# Reshaping a nanobody against GldC

GldC is a gliding motility protein from Flavobacteriales. The site considered here is a set of strands and flanking loops, mixing hydrophobic side chains, charged groups and exposed backbone.

The target sequence, which may be one domain of the protein: MKDEITKETTITLKVGLDENQVPVDMHWNASDGGGNGKCKAFMLSIWDEVDENTMRIDLWNKEMSVYDMQRFFHQTLLTMSDTFKNATGQENISNDIRKFADEFAKKTELLG

The binder is a nanobody (VHH) that starts as: EVQLVESGGGVVQPGRSLRLSCAASGFTISKYFMHWVRQAPGKGLEWIGNIFPFGLIFYNPSLKSLVTISRDDSTNTLYLQMNSLRAEDTAIYYCARSNSASNGNPLAPITSWGKGTLVTVSS

In silico complex, binder last:
């Protein structure tokens, strides 16, 4: 198959490490004026097409609190439910993910 | 079939250096997170460090001045250079593979292990 590429863009994650190789300063950038910013955490998931395997890199800095991490996971679950629906059309399964995200927020007391 | 075969172990005098090799087959080493882990007699597993697919290297802080991890993608081989060896470095050294990495427990994501190679540091 020969798809034509009409535009390329680059997304960069810069990870600053301290002397103990712990992340202490992280920054993202998107080419073509797409934005940039500091971040306290990221979760990167990559589907390798040859091995059919998910590679994950999950890093956070020393300023990422437990509360921040709980909020990060909750928002991530909600976004994953939306992505799954958009990608597959499987609304029932997407709703199951969303229901778990709601239960996660309740159990971690994010709403109270 | 995923295989990891360590070599280069043996008896070495204190203060000397040693380079361990891990020949990988059944997968492309540069697409995975590769680790060195050791286990001293009667002790638990001690993570030494890893190398990411894009080449970033993390070390156990207590060992980082003594070891260097490297990877040769053309030969699909992982290396561990150890310097200024001490008696407490006597251990079985394992090569290992994971699909992920994080700040957390670096041993938790490991799913494939080599058989290990014994390093004995003694005079």
């Amino acid at each position: 198959m020969k798809d034509e590429i009409t535009k390329e863009t680059t997304i960069t994650l810069k990870v600053g490490l301290d002397e103990n190789q712990v992340p202490v300063d992280m920054h993202w950038n998107a080419s073509d004026g797409g934005g940039n910013g500091k971040c306290k955490a990221f979760m990167l998931s990559i589907w390798d097409e040859v091995d059919e395997n998910t590679m994950r890199i999950d890093l956070w800095n020393k300023e990422m609190s437990v509360y921040d991490m709980q909020r990060f996971f909750h928002q991530t679950l909600l976004t994953m439910s939306d992505t799954f629906k958009n990608a597959t059309g499987q609304e029932n399964i997407s709703n199951d993910i969303r229901k778990f995200a709601d239960e996660f927020a309740k159990k971690t007391e994010l709403l109270g | 079939e995923v295989q990891l075969v360590e070599s280069g172990g043996g008896v070495v005098q204190p203060g000397r250096s040693l380079r361990l090799s891990c020949a990988a087959s059944g997968f492309t080493i540069s697409k995975y997170f590769m680790h060195w882990v050791r286990q001293a007699p009667g002790k638990g597993l001690e993570w030494i460090g890893n190398i990411f697919p894009f080449g970033l290297i993390f070390y156990n802080p207590s060992l980082k001045s003594l070891v260097t991890i490297s990877r040769d993608d053309s030969t699909n081989t992982l290396y561990l250079q150890m310097n200024s060896l001490r008696a407490e470095d006597t251990a079985i050294y394992y090569c290992a593979r994971s699909n992920s990495a994080s700040n957390g427990n670096p041993l938790a994501p490991i799913t494939s292990w080599g058989k290990g190679t014994l390093v004995t540091v003694s005079s």

On the target, the site takes in strand residues L17, D48 and N53 through W60, plus loop residues around Q21 and D51. The nanobody reaches them mainly through its three binding loops, CDR1, CDR2 and CDR3. Numbering is sequential, not an antibody scheme, and residues are the binder's unless assigned to the target, GldC.

Every structure, and every verdict on whether a change helps or hurts binding, is computed rather than measured. Each mutant is built on the best design so far and compared with it, and its changes stay only if it ranks higher.

## F52M and Y59A

In CDR2, F52 rests against target I57, while the backbone of Y59 hydrogen-bonds to target Q21. Swapping these rings for methionine and alanine gives a poorer predicted binder. No reliable pose emerges, so lost aromatic packing is only a possible cause.

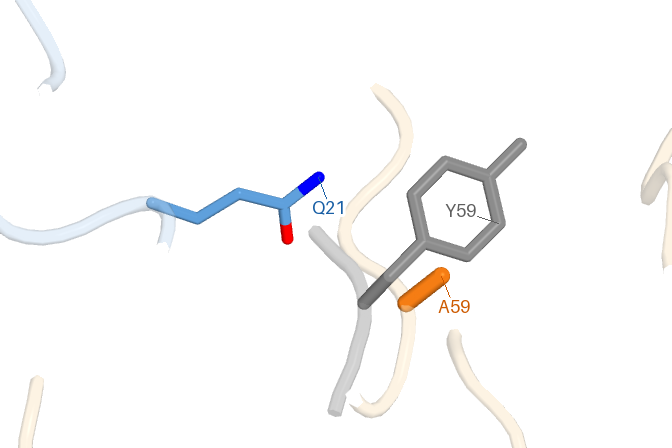
Y59A beside target Q21, with the old side chain gray, the new one orange and the target blue, as in all the close-ups. Only one of the repeated predictions is pictured each time, with dashes for its possible hydrogen bonds; only those that persist from model to model count as bonds in the text.

## T28N and S100T

T28 in CDR1 has no steady partner, and S100 in CDR3 lies against target R56. The mutant ranks lower. Both changes are chemically modest, but its placement is too uncertain to explain the drop.

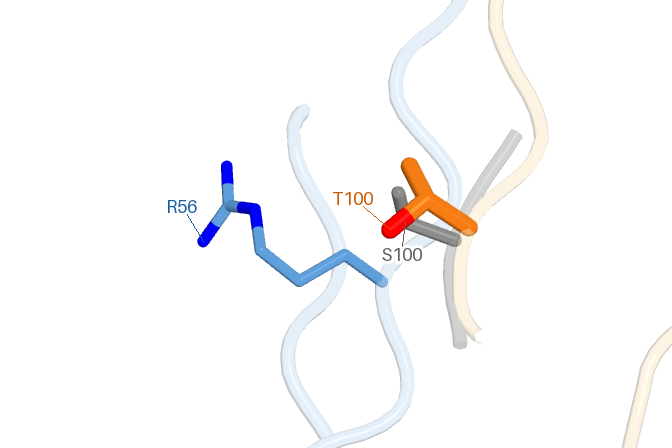
S100T next to target R56.

## F58N and S100W

CDR2's F58, which covers target L17 and Q21, becomes a small amide, while S100, beside target R56, becomes tryptophan. The modelled interaction gets weaker, with no dependable pose. Lost hydrophobic cover or crowding in CDR3 could be responsible.

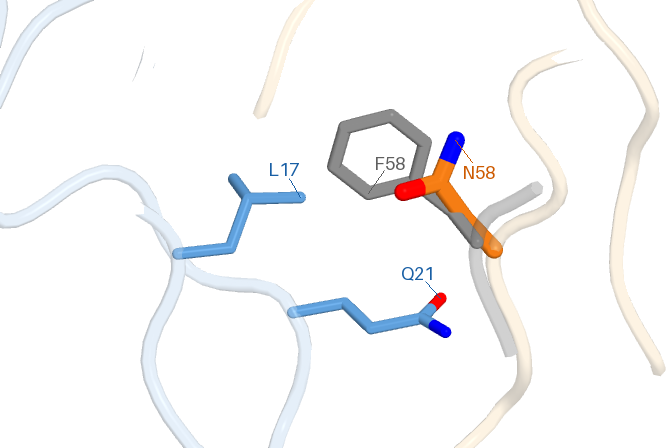
F58N with target L17 and Q21.

## K31Y, L56I and N103Y

K31 in CDR1 forms a salt bridge with target D48, and L56 in CDR2 has no lasting contact. N103 in CDR3 nestles against target P23, L59 and W60 and hydrogen-bonds to the backbone of target D58 and W60.

The combination is computed to be unfavorable. Its new contacts are unclear, though a neutral tyrosine cannot replace lysine in a salt bridge.

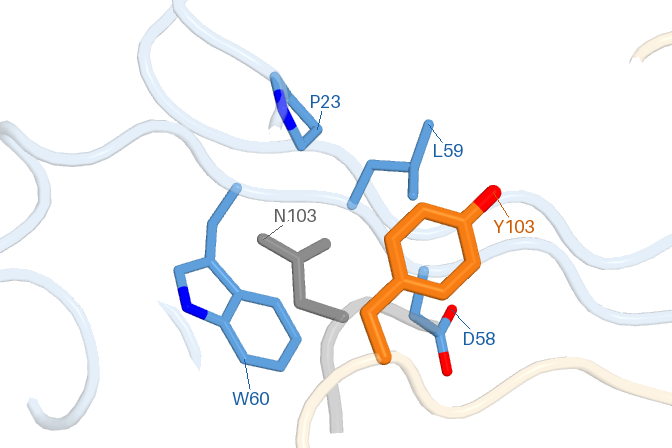
N103Y laid onto the earlier design's pose, with target P23, D58, L59 and W60.

## K31R and F52W

The lysine paired with target D48 becomes arginine, and the phenylalanine on target I57 becomes tryptophan. This mutant ranks higher and becomes the best design so far.

R31 keeps the salt bridge and reaches target V50, while W52 spans target I57 and L59. Each seems to preserve useful chemistry while offering more surface, though their contributions cannot be separated here.

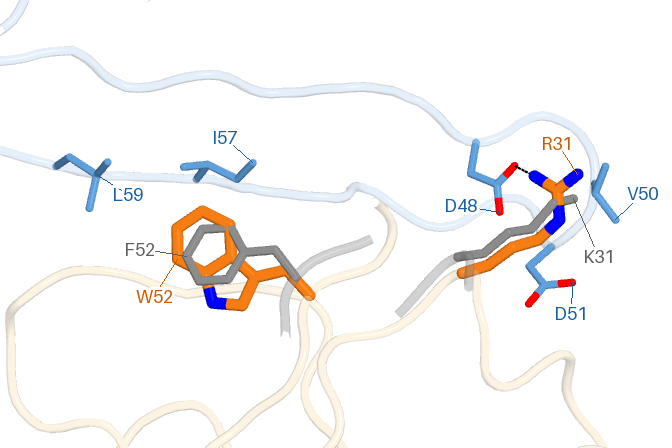
K31R and F52W with target D48, V50, D51, I57 and L59.

## A101W, N103I and G104M

In CDR3, A101 pairs its backbone with target R56 and D58, N103 bonds to the backbone of target D58 and W60, and G104 only grazes target W60. With hydrophobic replacements at all three, the modelled interaction gets much weaker.

The pose is unresolved. Backbone pairing needs a close, well-aligned approach, which the added bulk may prevent.

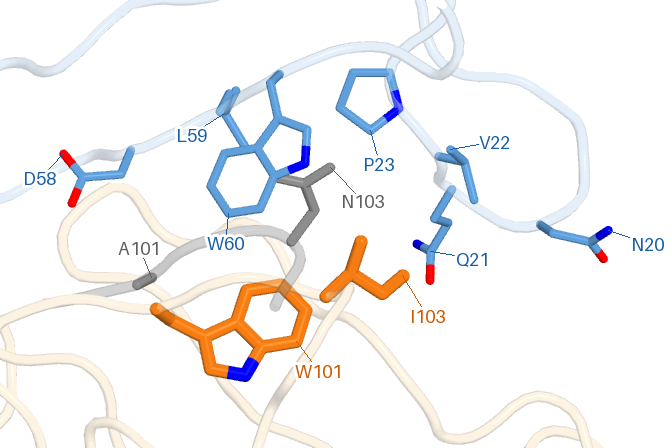
N103I and A101W near target N20 to P23 and D58 to W60.

## Y32K and W52V

CDR1's Y32 leans on target D51 and N53 and hydrogen-bonds to the former, while W52 covers target I57 and L59. The result is a far poorer predicted binder with no trustworthy pose. Lysine might suit a nearby aspartate, but any such benefit is apparently outweighed when both broad rings go.

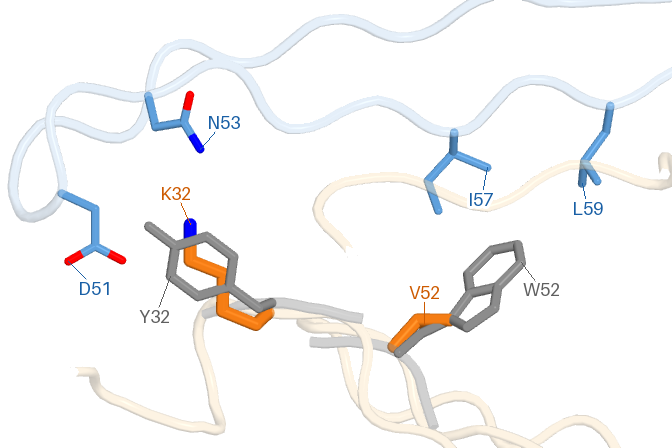
Y32K and W52V with target D51, N53, I57 and L59.

## S100Q and P109L

Both changes fall in CDR3, where S100 touches target R56 and P109 has no steady contact. The pair is computed to be favorable and is carried forward.

Q100 still lies against target R56, and L109 stays off the interface. Elsewhere, T28 gains hydrogen bonds to target D51 as Y32 loses its own, W52 leaves target L59, and the binder's I57 loses its backbone bond to target Q21. Glutamine's long, unbranched side chain may fit better along the arginine, or removing proline may let the loop settle differently.

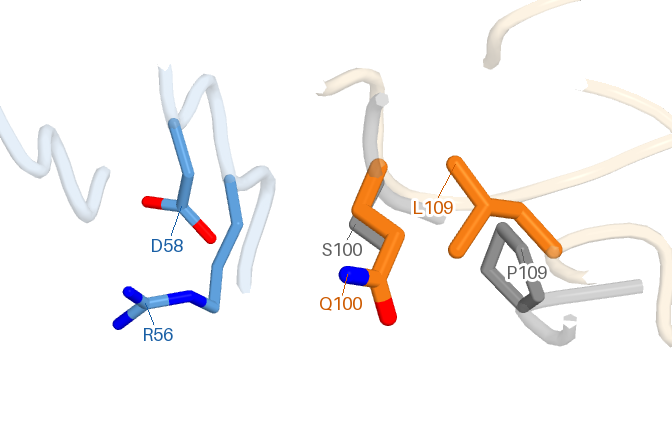
S100Q and P109L with target R56 and D58.

## F27H, F33M and N99L

In CDR1, F27 brushes target D51 and F33 presses on target I57. CDR3's N99 hydrogen-bonds to target N53 and to the backbone of target T54 and R56. The mutant ranks lower.

H27 remains marginal, M33 only skims target Q21, and L99 holds no steady contact. W52 also slips off target I57. New hydrogen bonds elsewhere apparently cannot make up for the lost packing and backbone pairing.

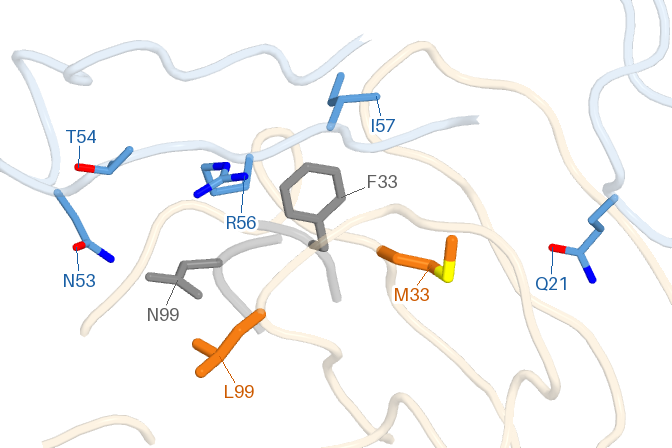
N99L and F33M with target Q21, N53, T54, R56 and I57.

## Y59W, N99D and N103D

Y59, whose backbone bonds to target Q21, grows into tryptophan, and both asparagines along the target's N53 to W60 strand become aspartates. This is computed to be strongly unfavorable.

W59 adds packing against target Q21, and D103 keeps its predecessor's hydrogen bonds. D99, however, retains only the backbone pairing with target R56, and T28 loses its bonds to target D51. Aspartate lacks asparagine's side-chain hydrogen-bond donor, and partly burying its charge may be costly.

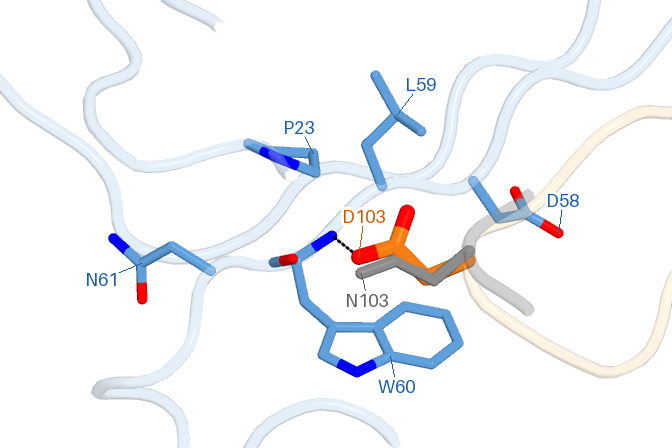
N103D with target P23 and D58 to N61.

## R31K and Q100T

R31 bridges to target D48 and touches target V50 and M55, while Q100 lies along target R56. With lysine and threonine there, the modelled interaction weakens.

K31 forms salt bridges with target D48 and D51, and T100 still meets target R56. But the contacts with target V50 and M55 disappear, as do T28's hydrogen bonds, suggesting that charge pairing is only part of what this region needs.

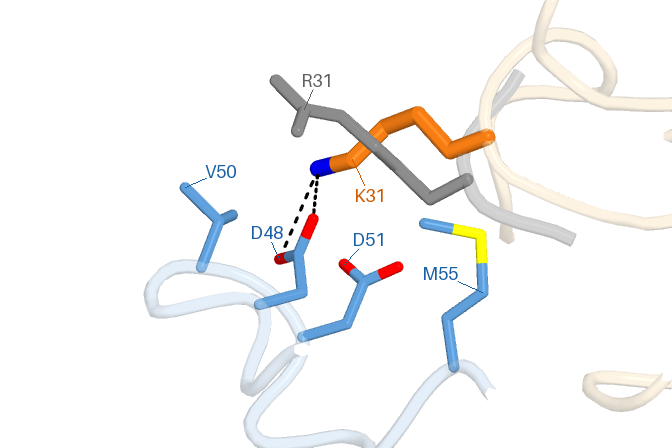
R31K among target D48, V50, D51 and M55.

## F58M and N103I

F58 sits on target L17 and Q21, and N103 touches target P23 and W60 while bonding to the target's backbone. The mutant is a poorer predicted binder.

M58 no longer reaches target L17. I103 fits against target P23, L59 and W60 but makes no hydrogen bonds to them. Either loss could account for the result.

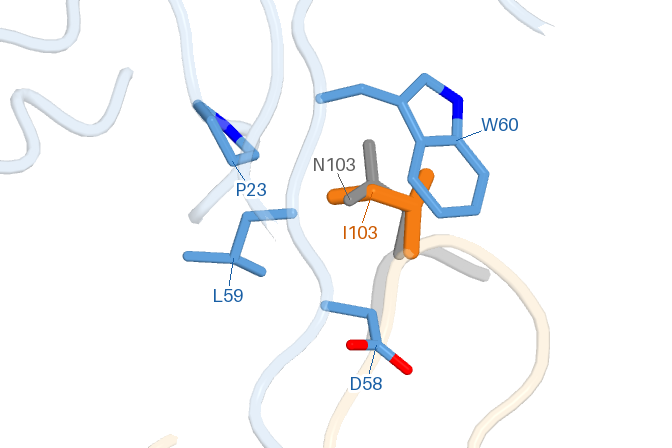
N103I with target P23, D58, L59 and W60.

## L56E, Y59D and A108E

Acidic residues replace L56 in CDR2 and A108 in CDR3, neither in steady contact with GldC, and Y59, whose backbone bonds to target Q21. The mutant ranks higher, and all three changes stay.

D59 keeps that bond, neither glutamate finds a steady partner, and S102 gains a hydrogen bond to the backbone of target D58. The local contacts do not explain the gain, which may reflect loop shape or longer-range electrostatics.

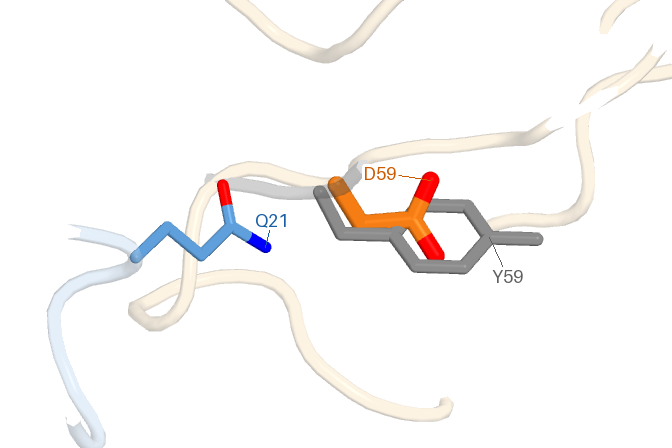
Y59D beside target Q21.

## R31K and D59Y

Two positions return to their starting residues: R31, which meets target D48 and V50, and D59, bonded to target Q21. The reversal is computed to be unfavorable.

The salt bridge and backbone bond survive, but the contact with target V50 and T28's bonds to target D51 vanish. This echoes the earlier R31K mutant and hints that arginine helps seat CDR1.

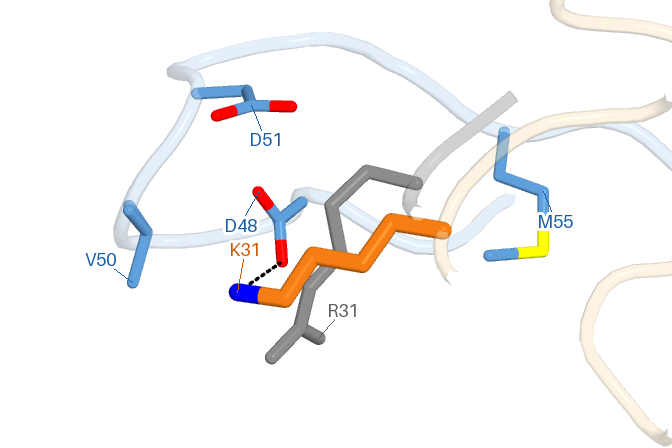
R31K with target D48, V50, D51 and M55.

## R31W, D59K and S102I

R31 pairs with target D48, D59 bonds to target Q21, and CDR3's S102 both touches and hydrogen-bonds to target D58. Changing them together gives a poorer predicted binder.

W31 spreads over target I46, D48 and M55, K59 keeps the backbone bond, and I102 meets target D58 and W60. The extra hydrophobic contact seems not to repay the lost salt bridge and serine hydrogen bond, and the charge reversal at 59 may also matter.

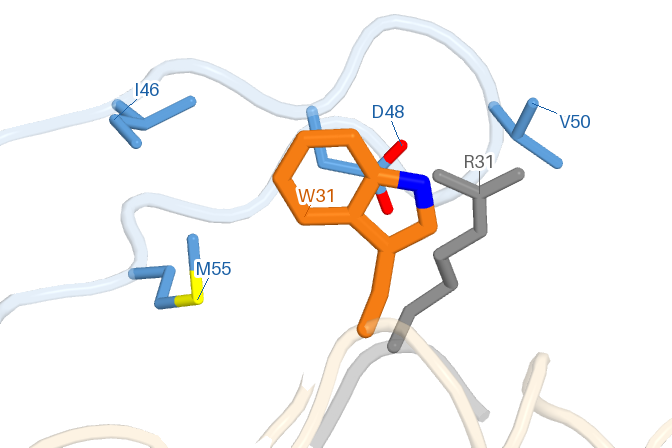
R31W with target I46, D48, V50 and M55.

## P53I and D59T

In CDR2, P53 rests on target M55 and D59 holds target Q21 through its backbone. This mutant ranks lower.

Both new residues keep those contacts, yet T28 and S102 lose their hydrogen bonds to the target. Giving up proline's rigidity or aspartate's charge may shift how the nanobody sits.

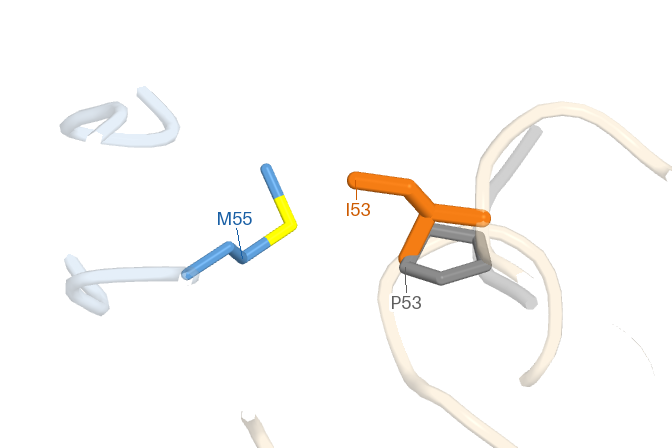
P53I against target M55.

## F27Y, R31S and N103L

F27 is at the fringe of target D51, R31 engages target D48 and V50, and N103 bonds to the backbone of target W60. The modelled interaction becomes far weaker.

Y27 stays peripheral. S31 offers target D48 a hydrogen bond in place of a salt bridge, and L103 contacts target P23, L59 and W60 without the backbone bond. Weakening polar anchors in both CDR1 and CDR3 plausibly explains the large drop.

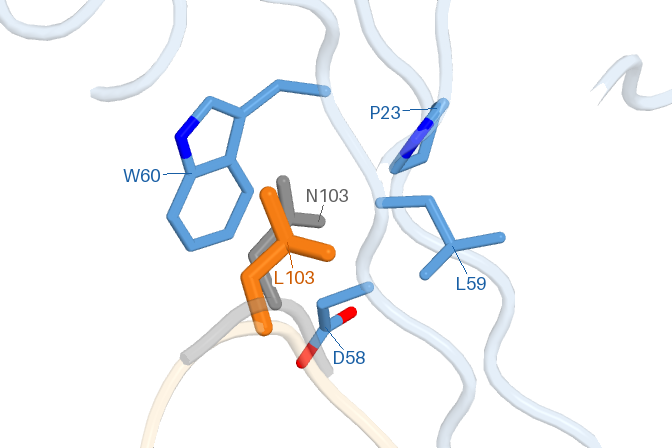
N103L with target P23, D58, L59 and W60.

## R31F, P53W and N103W

Aromatic rings replace R31 at target D48 and V50, P53 at target M55, and N103 at target P23 and W60. The mutant ranks far lower.

All three find surfaces to lie on, with W53 extending to target I46 and I57 and W103 to target V22. However, the salt bridge and the bond to target W60's backbone are gone. Again, broader packing appears to be a poor trade for specific polar contacts.

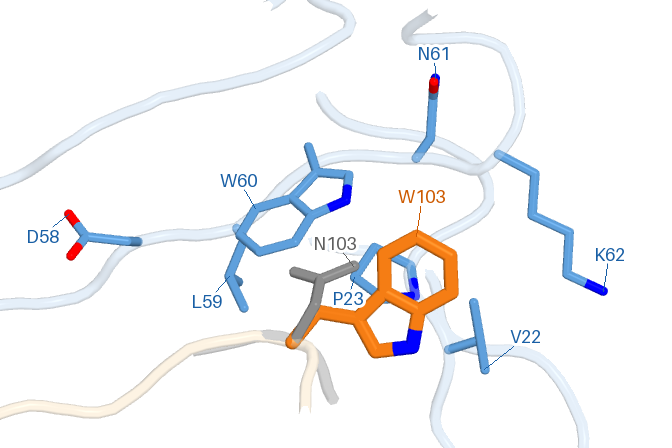
N103W with target V22, P23 and D58 to K62.

## The resulting nanobody

The best design overall carries K31R, F52W, L56E, Y59D, S100Q, A108E and P109L. It is a far better predicted binder than the start, although confidence in its modelled interface is only moderate.

Its sequence is: EVQLVESGGGVVQPGRSLRLSCAASGFTISRYFMHWVRQAPGKGLEWIGNIWPFGEIFDNPSLKSLVTISRDDSTNTLYLQMNSLRAEDTAIYYCARSNQASNGNPLELITSWGKGTLVTVSS

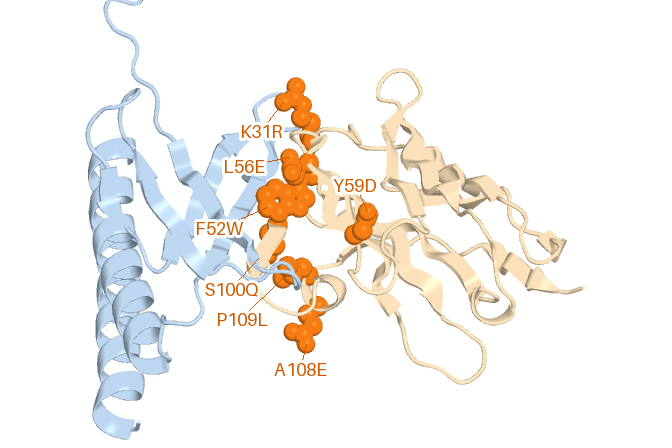
The whole final complex, with the target pale blue, the binder pale orange and side chains that differ from the start as orange spheres.

## What GldC wants from a binder

Every mutant combines changes, so preferences at single positions are inferences. The predictions favor a CDR3 that runs along the target's R56 to W60 strand, pairing backbones through N99 and A101. Asparagine at 99 and 103, glutamine at 100 and small residues at 101 and 102 suit this stretch. Every mutant replacing N103 ranks lower, whether the newcomer is aliphatic, aromatic or acidic.

At the acidic patch of target D48 and D51, the models prefer arginine at 31, which combines a salt bridge with contact to target V50, supported by T28's hydrogen bonds and Y32's ring. They also favor aromatic residues at 33, 52 and 54 around target I57, proline at 53 on target M55, and phenylalanine at 58 on target L17. Position 59 meets target Q21 through its backbone, and the top design has aspartate there, with glutamates off the interface at 56 and 108.

The predictions argue against shrinking the aromatic contacts, putting acids in place of the CDR3 asparagines, and trading a salt bridge or hydrogen bond for hydrophobic bulk.